A histidine on one helix of the target, a DinB family protein from an unclassified Hymenobacter, joins a second histidine in hydrogen bonding to the backbone of a nanobody loop. That 125-residue nanobody is the binder we follow here. All the structures and binding outcomes come from a model, and none is measured.

Target sequence: MNHEKTIVDLILSQFEGKVQQTTAVFTALGAEAAQVPVAPDRNTVGYLLGHLVAVHDKLLEGLSLGERLHPEWDGLFLAPQQAGAAYPPYQELLAAWQQVNAALVAGFATLSVADWLTKHAYVSDADFAHEPHRNKLNLLLSRTGHLFHHGGQLALVKR

Starting binder: QVQLVESGGGSVQAGGSLRLSCAASGKTSTINAYGWFRQAPGKEREGVAALDLIGNRLYYADSVKGRFTVSLDNAKNTVYLQMNSLKPEDTALYYCAAARESLGGELPESRFDYWGQGTQVTVSA

A model of the two together, with the target as the first chain:
Amino acid sequence: MNHEKTIVDLILSQFEGKVQQTTAVFTALGAEAAQVPVAPDRNTVGYLLGHLVAVHDKLLEGLSLGERLHPEWDGLFLAPQQAGAAYPPYQELLAAWQQVNAALVAGFATLSVADWLTKHAYVSDADFAHEPHRNKLNLLLSRTGHLFHHGGQLALVKR
Amino acid sequence: QVQLVESGGGSVQAGGSLRLSCAASGKTSTINAYGWFRQAPGKEREGVAALDLIGNRLYYADSVKGRFTVSLDNAKNTVYLQMNSLKPEDTALYYCAAARESLGGELPESRFDYWGQGTQVTVSA
């Protein structure tokens, strides 16, 4: 029995399952919900969609799984929501969400169990020598938690 | 590498306002969080505020909540600290810092990879 592979597969399964669930939520909410905040004075559905796209797109970089697909959106979505900002259309953001996650999932298939325990792109070799928990699997786990966090916010929005 | 350069420090009367700026240059696309720290004379450096770009969260020390606001201008790669209702206790050397990783809900210095040289803020009674 390969316990390491089982652990990796469990984490991948949680990420992929939540991506599918989140996609269904954004699809059901639709473009007419784009300007609806998840709570008073909080981020809108449209902003959260764009933010999740940008975060998962940066995860490609963090896991060294290929070139960024939408680096031009970092200014809009890896920053606090800005009143009056011109965001890409909701359907374009939703398509990018599916595209970026498909690229991530394809990339996961290229990583061995051992690869998941190597450092991620945001930690130096010197730091990793002293903090070996700062590996790719931990990075994916962190982004999985981030996705569940925003999923909880989105669940408050009436469909 | 990333370089951080603070500006906007100075002297102000209690109740006044200042805006600190921190210009980031170099490989700024690798930055996932910004923080502001301060060190008062005879004190340890403490976290003041942070902006986690990945976690989409803002953090403030209790002593500055409601008075200080952190913000980011992505076009200029510049993070700001707006300090309102300043008190003599806010007198300190203020540092900008940047992290390549998302923060874990705290403001530990060890999570920040890059640091500026600091800018002095002095608040008179």
């Amino acid at each position: 029995m390969n316990h390491e592979k089982t652990i990796v597969d469990l984490i991948l399964s949680q990420f992929e399952g939540k991506v599918q669930q989140t996609t269904a939520v954004f699809t059901a909410l639709g473009a007419e919900a784009a300007q609806v905040p998840v709570a008073p004075d909080r981020n809108t559905v449209g902003y959260l969609l764009g933010h999740l796209v940008a975060v998962h797109d940066k995860l490609l970089e963090g896991l060294s799984l290929g070139e960024r697909l939408h680096p031009e959106w970092d200014g809009l979505f890896l920053a606090p929501q800005q009143a009056g900002a011109a965001y890409p259309p909701y359907q374009e953001l939703l398509a990018a969400w599916q595209q970026v996650n498909a690229a991530l999932v394809a990339g996961f298939a290229t990583l061995s169990v051992a690869d998941w325990l190597t450092k991620h792109a945001y930690v130096s070799d010197a730091d990793f020598a002293h903090e070996p928990h700062r590996n790719k699997l931990n990075l994916l786990l962190s982004r999985t938690g981030h996705l569940f966090h925003h999923g909880g916010q989105l669940a408050l929005v009436k469909r | 590498q990333v370089q951080l350069v603070e500006s906007g420090g100075g002297s102000v009367q209690a109740g006044g306002s200042l805006r600190l700026s921190c210009a980031a240059s170099g490989k700024t696309s690798t930055i996932n969080a910004y923080g502001w720290f301060r060190q008062a004379p005879g004190k340890e450096r403490e976290g003041v505020a942070a902006l986690d770009l990945i976690g989409n969260r803002l953090y403030y020390a209790d002593s500055v909540k409601g008075r200080f606001t952190v913000s980011l201008d992505n076009a200029k790669n510049t993070v700001y600290l707006q300090m309102n209702s300043l008190k003599p206790e806010d007198t300190a050397l203020y540092y900008c810092a940047a992290a390549r990783e998302s923060l874990g809900g705290e403001l530990p210095e060890s999570r920040f990879d890059y640091w500026g040289q600091g800018t002095q803020v002095t608040v008179s009674a």

Numbering runs sequentially along each chain, with no antibody scheme. The two target histidines, His146 and His51, meet Ile54 in the binder's CDR2. CDR1 reaches target Lys58, while CDR3 lies against target His120, Tyr122 and Arg134. Each design is made from the best one so far, the incumbent, and compared with it.

## Design 1: position 55

The predicted effect of p.Gly55Tyr, in CDR2, on binding is favorable. Glycine only grazes target His146, whereas tyrosine packs against it and hydrogen bonds to the backbone of target Ser142. The ring probably covers surface that glycine leaves bare, with a polar tip available for bonding. This design becomes the incumbent.

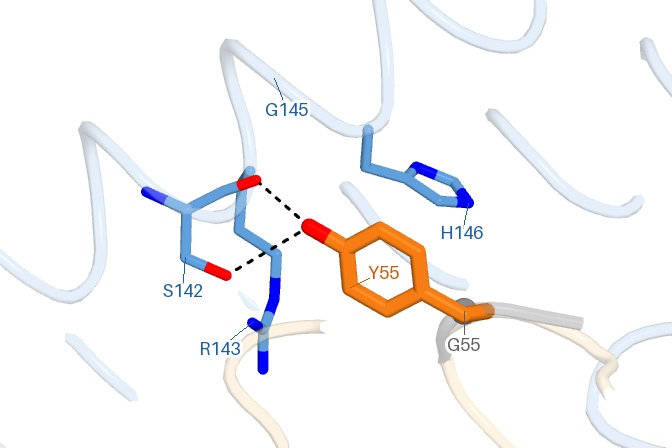
The p.Gly55Tyr site, with the old residue in gray, the new one in orange, and target Ser142, Arg143, Gly145 and His146 in blue. Here and below, any dashes link polar atoms that lie close in one sampled model; the discussion ignores those that don't recur across predictions.

## Design 2: position 56

The p.Asn56Phe variant, also in CDR2, loses a great deal of predicted affinity. In the incumbent, Asn56 hydrogen bonds to target Tyr47. Phenylalanine gives up that bond and lies against target His51, Leu78, Ala79 and Pro80. Touching more residues need not mean fitting better: the position seems to prefer a small polar group. Asn56 stays.

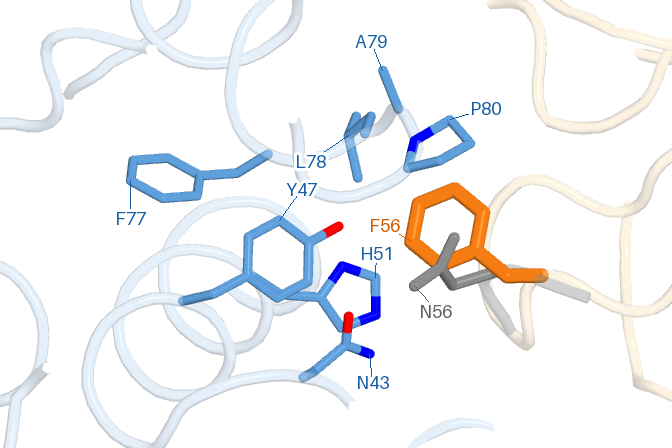
The mutation p.Asn56Phe among target residues including Tyr47, His51, Leu78, Ala79 and Pro80.

## Design 3: position 54

Computed affinity after p.Ile54Thr stands far below that of the incumbent. Besides its backbone bonds to the two histidines, this CDR2 isoleucine packs against target Val55 and Arg143. With threonine the model cannot place the binder reliably, so there are no new contacts to read. A smaller, more polar side chain plausibly removes packing that seats the loop. Ile54 is retained.

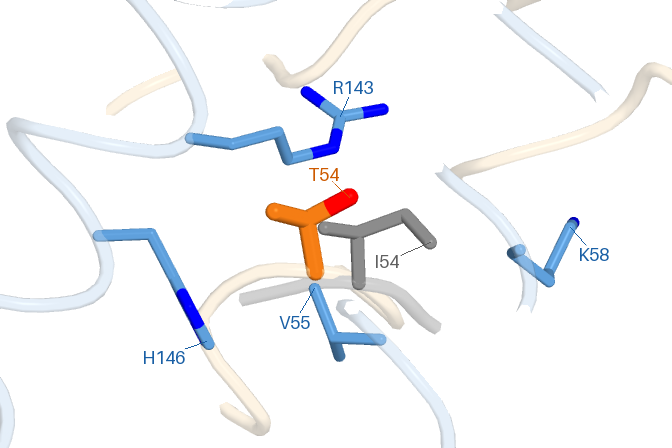
The mutation p.Ile54Thr with target Val55, Lys58, Arg143 and His146.

## Design 4: position 103

With p.Leu103Arg in CDR3, the binder is predicted to bind about as strongly as the incumbent. Leucine rests on target Leu139 and Ser142, and its backbone bonds to the latter. Arginine instead hydrogen bonds to target Asn138. One set of interactions may roughly pay for the other, and the mutation is not carried forward.

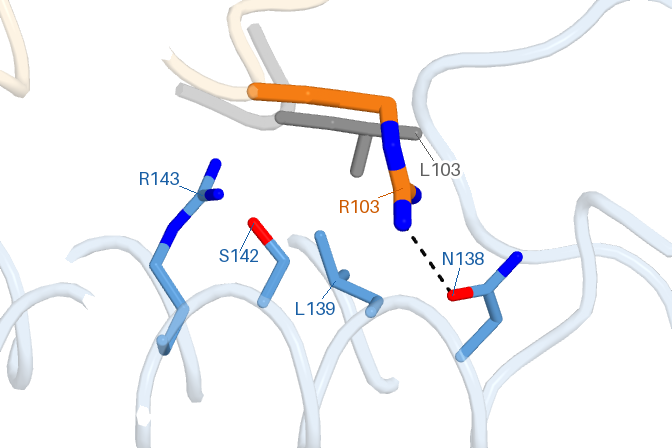
The mutation p.Leu103Arg beside target Asn138, Leu139, Ser142 and Arg143.

## Design 5: position 102

For p.Ser102Arg, the model points to a looser binder than the incumbent. This CDR3 serine bonds through its backbone to target Arg143. Arginine bonds to target Ser142 instead and brings its positive charge close to that of Arg143. Repulsion or added bulk may outweigh the packing that binder Tyr55 gains on target His149. Ser102 stays.

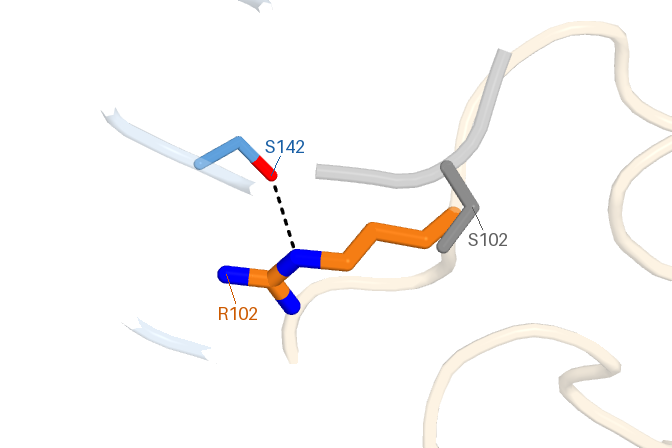
The mutation p.Ser102Arg next to target Ser142.

## Design 6: position 29

The modelled effect of p.Ser29Tyr, in CDR1, on binding is unfavorable. The backbone hydrogen bond to target Lys58 survives, and the ring adds packing against target Glu61. These contacts do not explain the decline. The incumbent is unchanged.

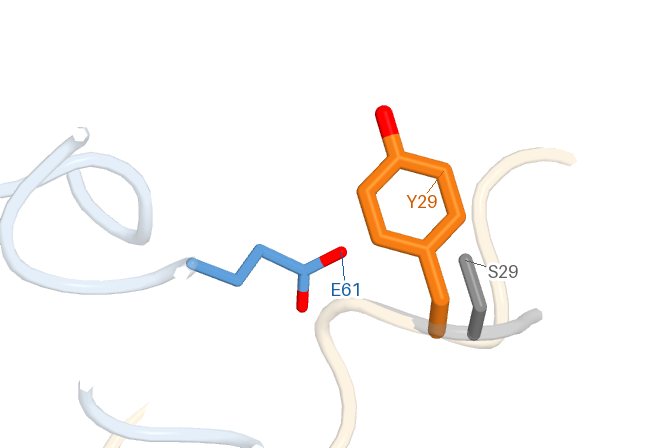
The mutation p.Ser29Tyr next to target Glu61.

## Design 7: position 54

The p.Ile54Met variant loses predicted affinity. Methionine preserves the backbone bonds to both target histidines and the packing on target Val55, but no longer packs against target Arg143. New contacts from binder Asn74 to target Ala79, and from binder Arg100 to the backbone of target Ala121, do not compensate. Taken with the larger loss for threonine, this suggests that both hydrophobicity and isoleucine's particular shape matter. Ile54 remains.

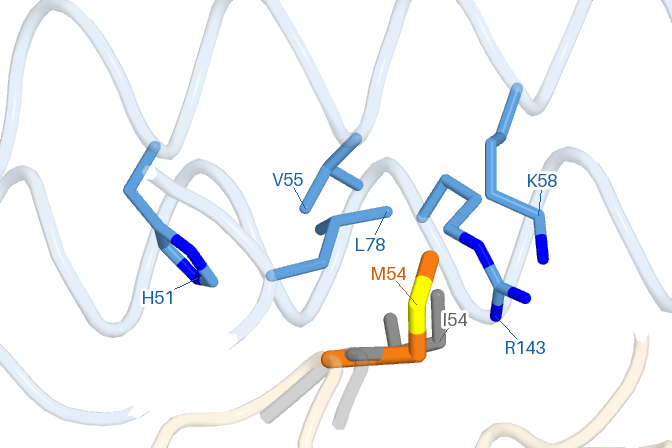
The mutation p.Ile54Met amid target His51, Val55, Lys58, Leu78 and Arg143.

## Design 8: positions 30 and 32

Predicted affinity after p.Thr30Ser and p.Asn32Glu, both in CDR1, stands above that of the incumbent. Asn32 hydrogen bonds to target Lys58; glutamate packs against that lysine and forms salt bridges with both it and target Arg143. Position 30 makes only glancing contact before and after. Elsewhere, binder Asn74 gains packing on target Ala79, and binder Ser29 loses its bond to target Lys58.

A carboxylate between two positive groups is an attractive explanation, but neither mutation is tested alone, so the credit belongs to the pair. Both enter the incumbent.

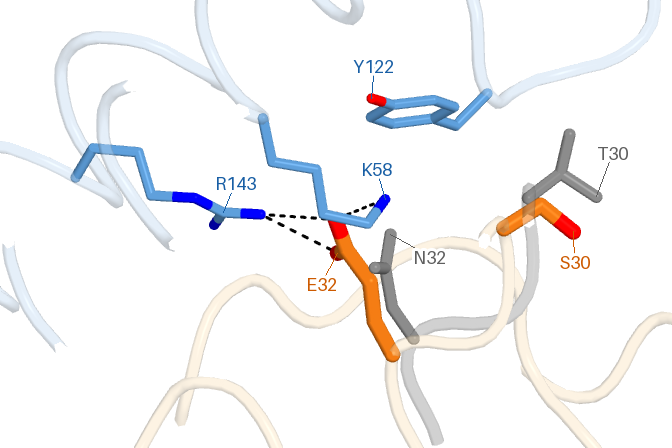
The mutations p.Asn32Glu and p.Thr30Ser with target Lys58, Tyr122 and Arg143.

## Design 9: position 101

Carrying p.Glu101Thr in CDR3, the binder is expected to bind more weakly than the incumbent. Glutamate packs against target His120, hydrogen bonds to it and forms a salt bridge with target Arg134. Threonine merely brushes this patch, presumably lacking the reach and charge to engage it. Glu101 is kept.

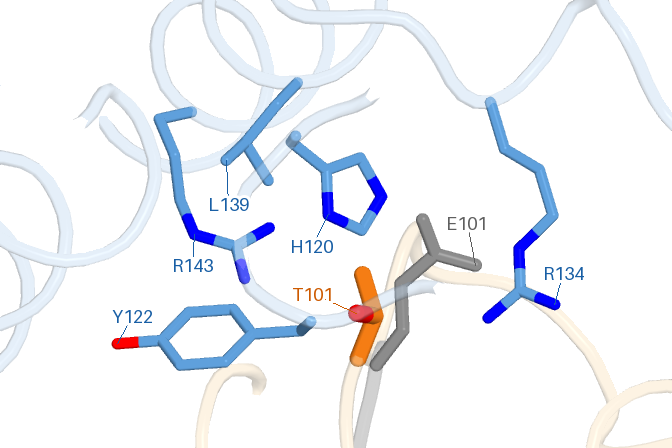
The mutation p.Glu101Thr with target His120, Tyr122, Arg134, Leu139 and Arg143.

## Design 10: positions 104 and 113

Together, the CDR3 mutations p.Gly104Gln and p.Asp113Lys give a binder modelled as looser than the incumbent. Lysine replaces an aspartate near the like-charged target Asp127 and forms a salt bridge with target Glu131. Position 104 scarcely meets target Ser142 in either form.

Binder Ser29 regains its bond to target Lys58, but other contacts go: binder Tyr55 and Glu101 lose hydrogen bonds to target Ser142 and His120, respectively, and binder Asn74 leaves target Ala79. These losses may outweigh the better charge pairing, although neither mutation can be singled out. Both are dropped.

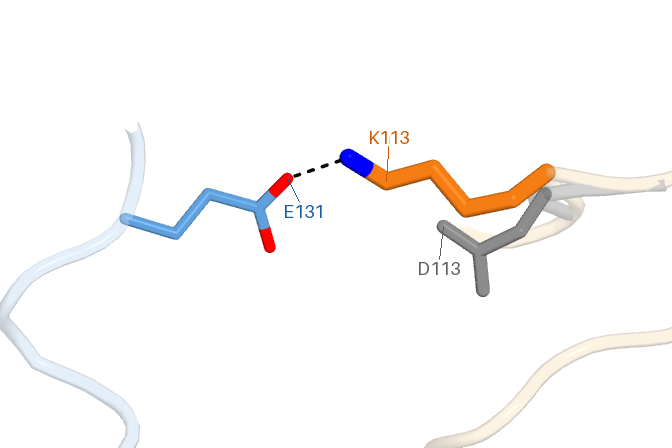
The mutation p.Asp113Lys with target Glu131, the old binder laid onto the new pose.

## Design 11: position 56

The computed effect of p.Asn56Arg on binding is unfavorable. The hydrogen bond to target Tyr47 gives way to packing on target His51 and Pro80, and the binder's framework residue Leu72 loses its packing on target Ala79. As with phenylalanine, a large side chain seems a poor substitute for a compact polar one. Asn56 stays.

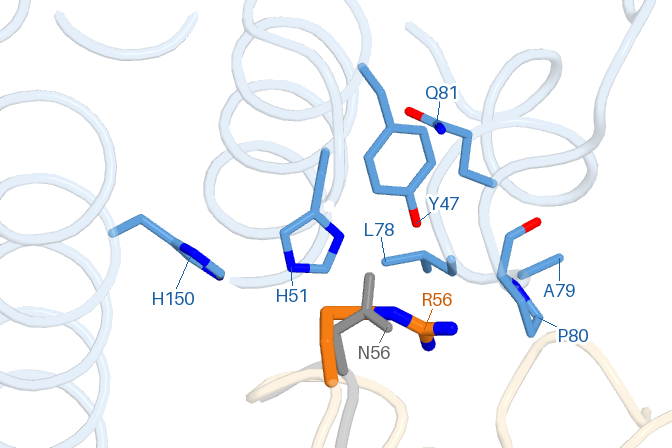
The mutation p.Asn56Arg among target residues including Tyr47, His51 and Pro80.

## Design 12: position 102

The p.Ser102Gly variant loses affinity in the prediction. The backbone bond to target Arg143 disappears, leaving only faint contact. Binder Tyr55, Asn74 and Leu103 also lose interactions, while Ser29, Ser30 and Asn56 gain some. Glycine may make the loop too flexible; since arginine also does worse, serine may best support the local conformation. It is retained.

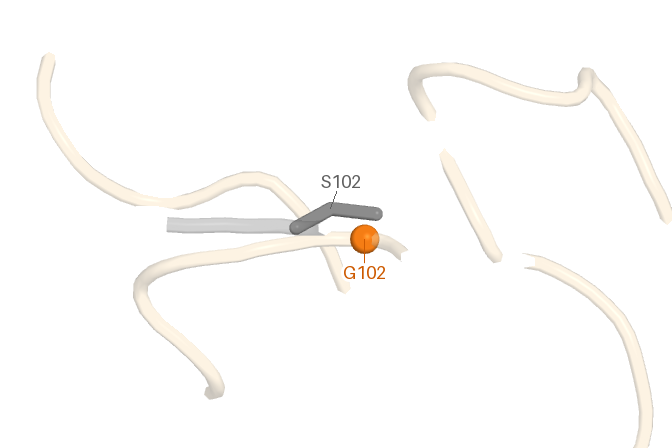
The mutation p.Ser102Gly, with no target residue near enough to draw.

## Design 13: position 113

Modelled affinity after p.Asp113His stands roughly level with that of the incumbent. Histidine removes the negative charge near target Asp127 but finds no lasting partner. The pose shifts: binder Glu32 loses its hold on target Lys58 and binder Ile54 comes off target Val55, while binder Ser29 and Asn56 gain contacts. The changes may cancel, and Asp113 stays.

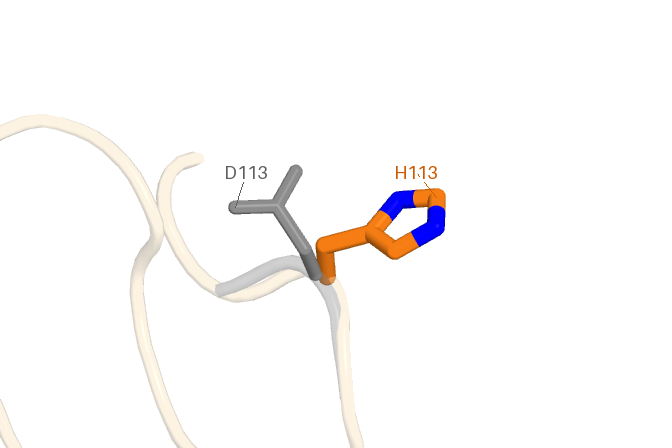
The mutation p.Asp113His, with the old binder laid onto the new pose and no target residue close enough to draw.

## Design 14: position 100

With p.Arg100Leu in CDR3, the binder is predicted to bind more strongly than the incumbent. Both side chains pack against target Tyr122. Binder Ser30 now joins that packing, binder Glu101 packs against target Arg134, and binder Ser29 recovers its bond to target Lys58. Binder Tyr55, Ser102 and Leu103 each give up a contact.

Leucine may suit the aromatic ring while removing a positive charge from the neighborhood of target Arg134, though the mixed changes leave the cause uncertain. This design becomes the incumbent.

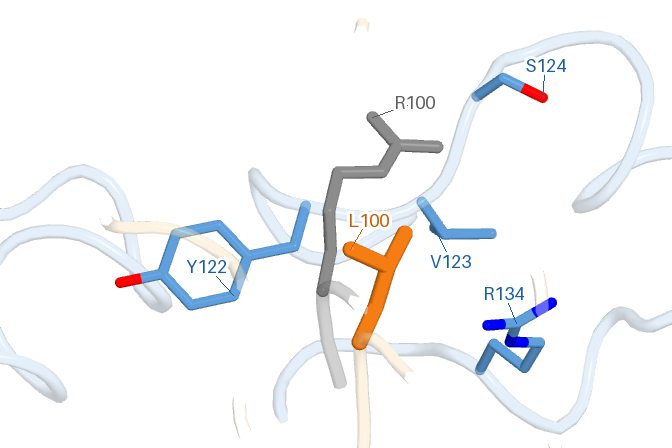
The mutation p.Arg100Leu with target Tyr122, Val123, Ser124 and Arg134.

## Design 15: position 56

For p.Asn56Asp, the prediction is a binder about on par with the incumbent. Both residues pack against target Tyr47, but the hydrogen bond moves from that tyrosine to target Asn43. A polar side chain of similar size appears acceptable even when charged. With no clear gain, Asn56 is kept.

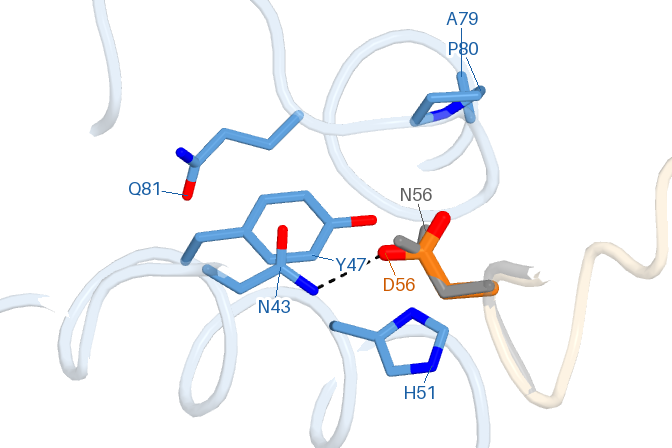
The mutation p.Asn56Asp among target residues including Asn43, Tyr47 and His51.

## What the target asks of a binder

The best overall is design 14, which carries p.Thr30Ser, p.Asn32Glu, p.Gly55Tyr and p.Arg100Leu. Its predicted binding is far better than that of the starting binder, and its interface is modelled with confidence.

Final binder: QVQLVESGGGSVQAGGSLRLSCAASGKTSSIEAYGWFRQAPGKEREGVAALDLIYNRLYYADSVKGRFTVSLDNAKNTVYLQMNSLKPEDTALYYCAAALESLGGELPESRFDYWGQGTQVTVSA

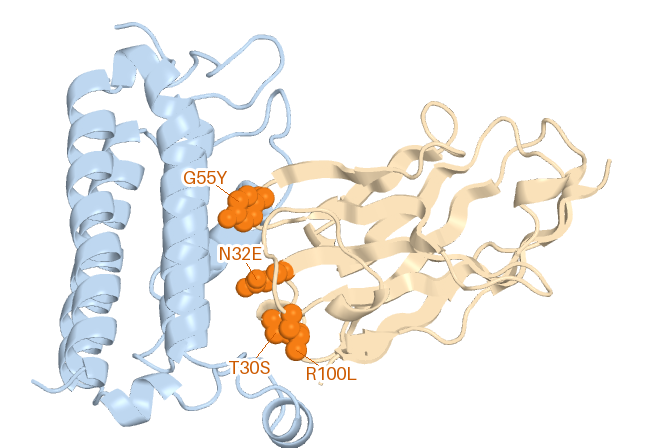
The whole final complex, with the target in pale blue, the binder in pale orange and the side chains that differ from the start as orange spheres.

In CDR2, the predictions favor a branched, hydrophobic isoleucine at 54, its backbone bonded to target His51 and His146. Beside it they favor tyrosine at 55, which in the final complex covers target His146 and His149, and a small polar residue at 56 against target Tyr47.

In the other loops, they favor acidic side chains facing the target's basic ones: binder Glu101 at target Arg134, and binder Glu32, tested only with Ser30, at target Lys58 and Arg143. Leucine is preferred to arginine at 100, against target Tyr122, and serine is preferred at 102. Binder positions 103 and 113 each tolerate a substitution without benefit.

The predictions argue against bulky residues at binder positions 29 and 56, threonine or methionine at 54, threonine at 101, and arginine or glycine at 102. A new contact is worth judging only alongside what the rest of the interface gives up.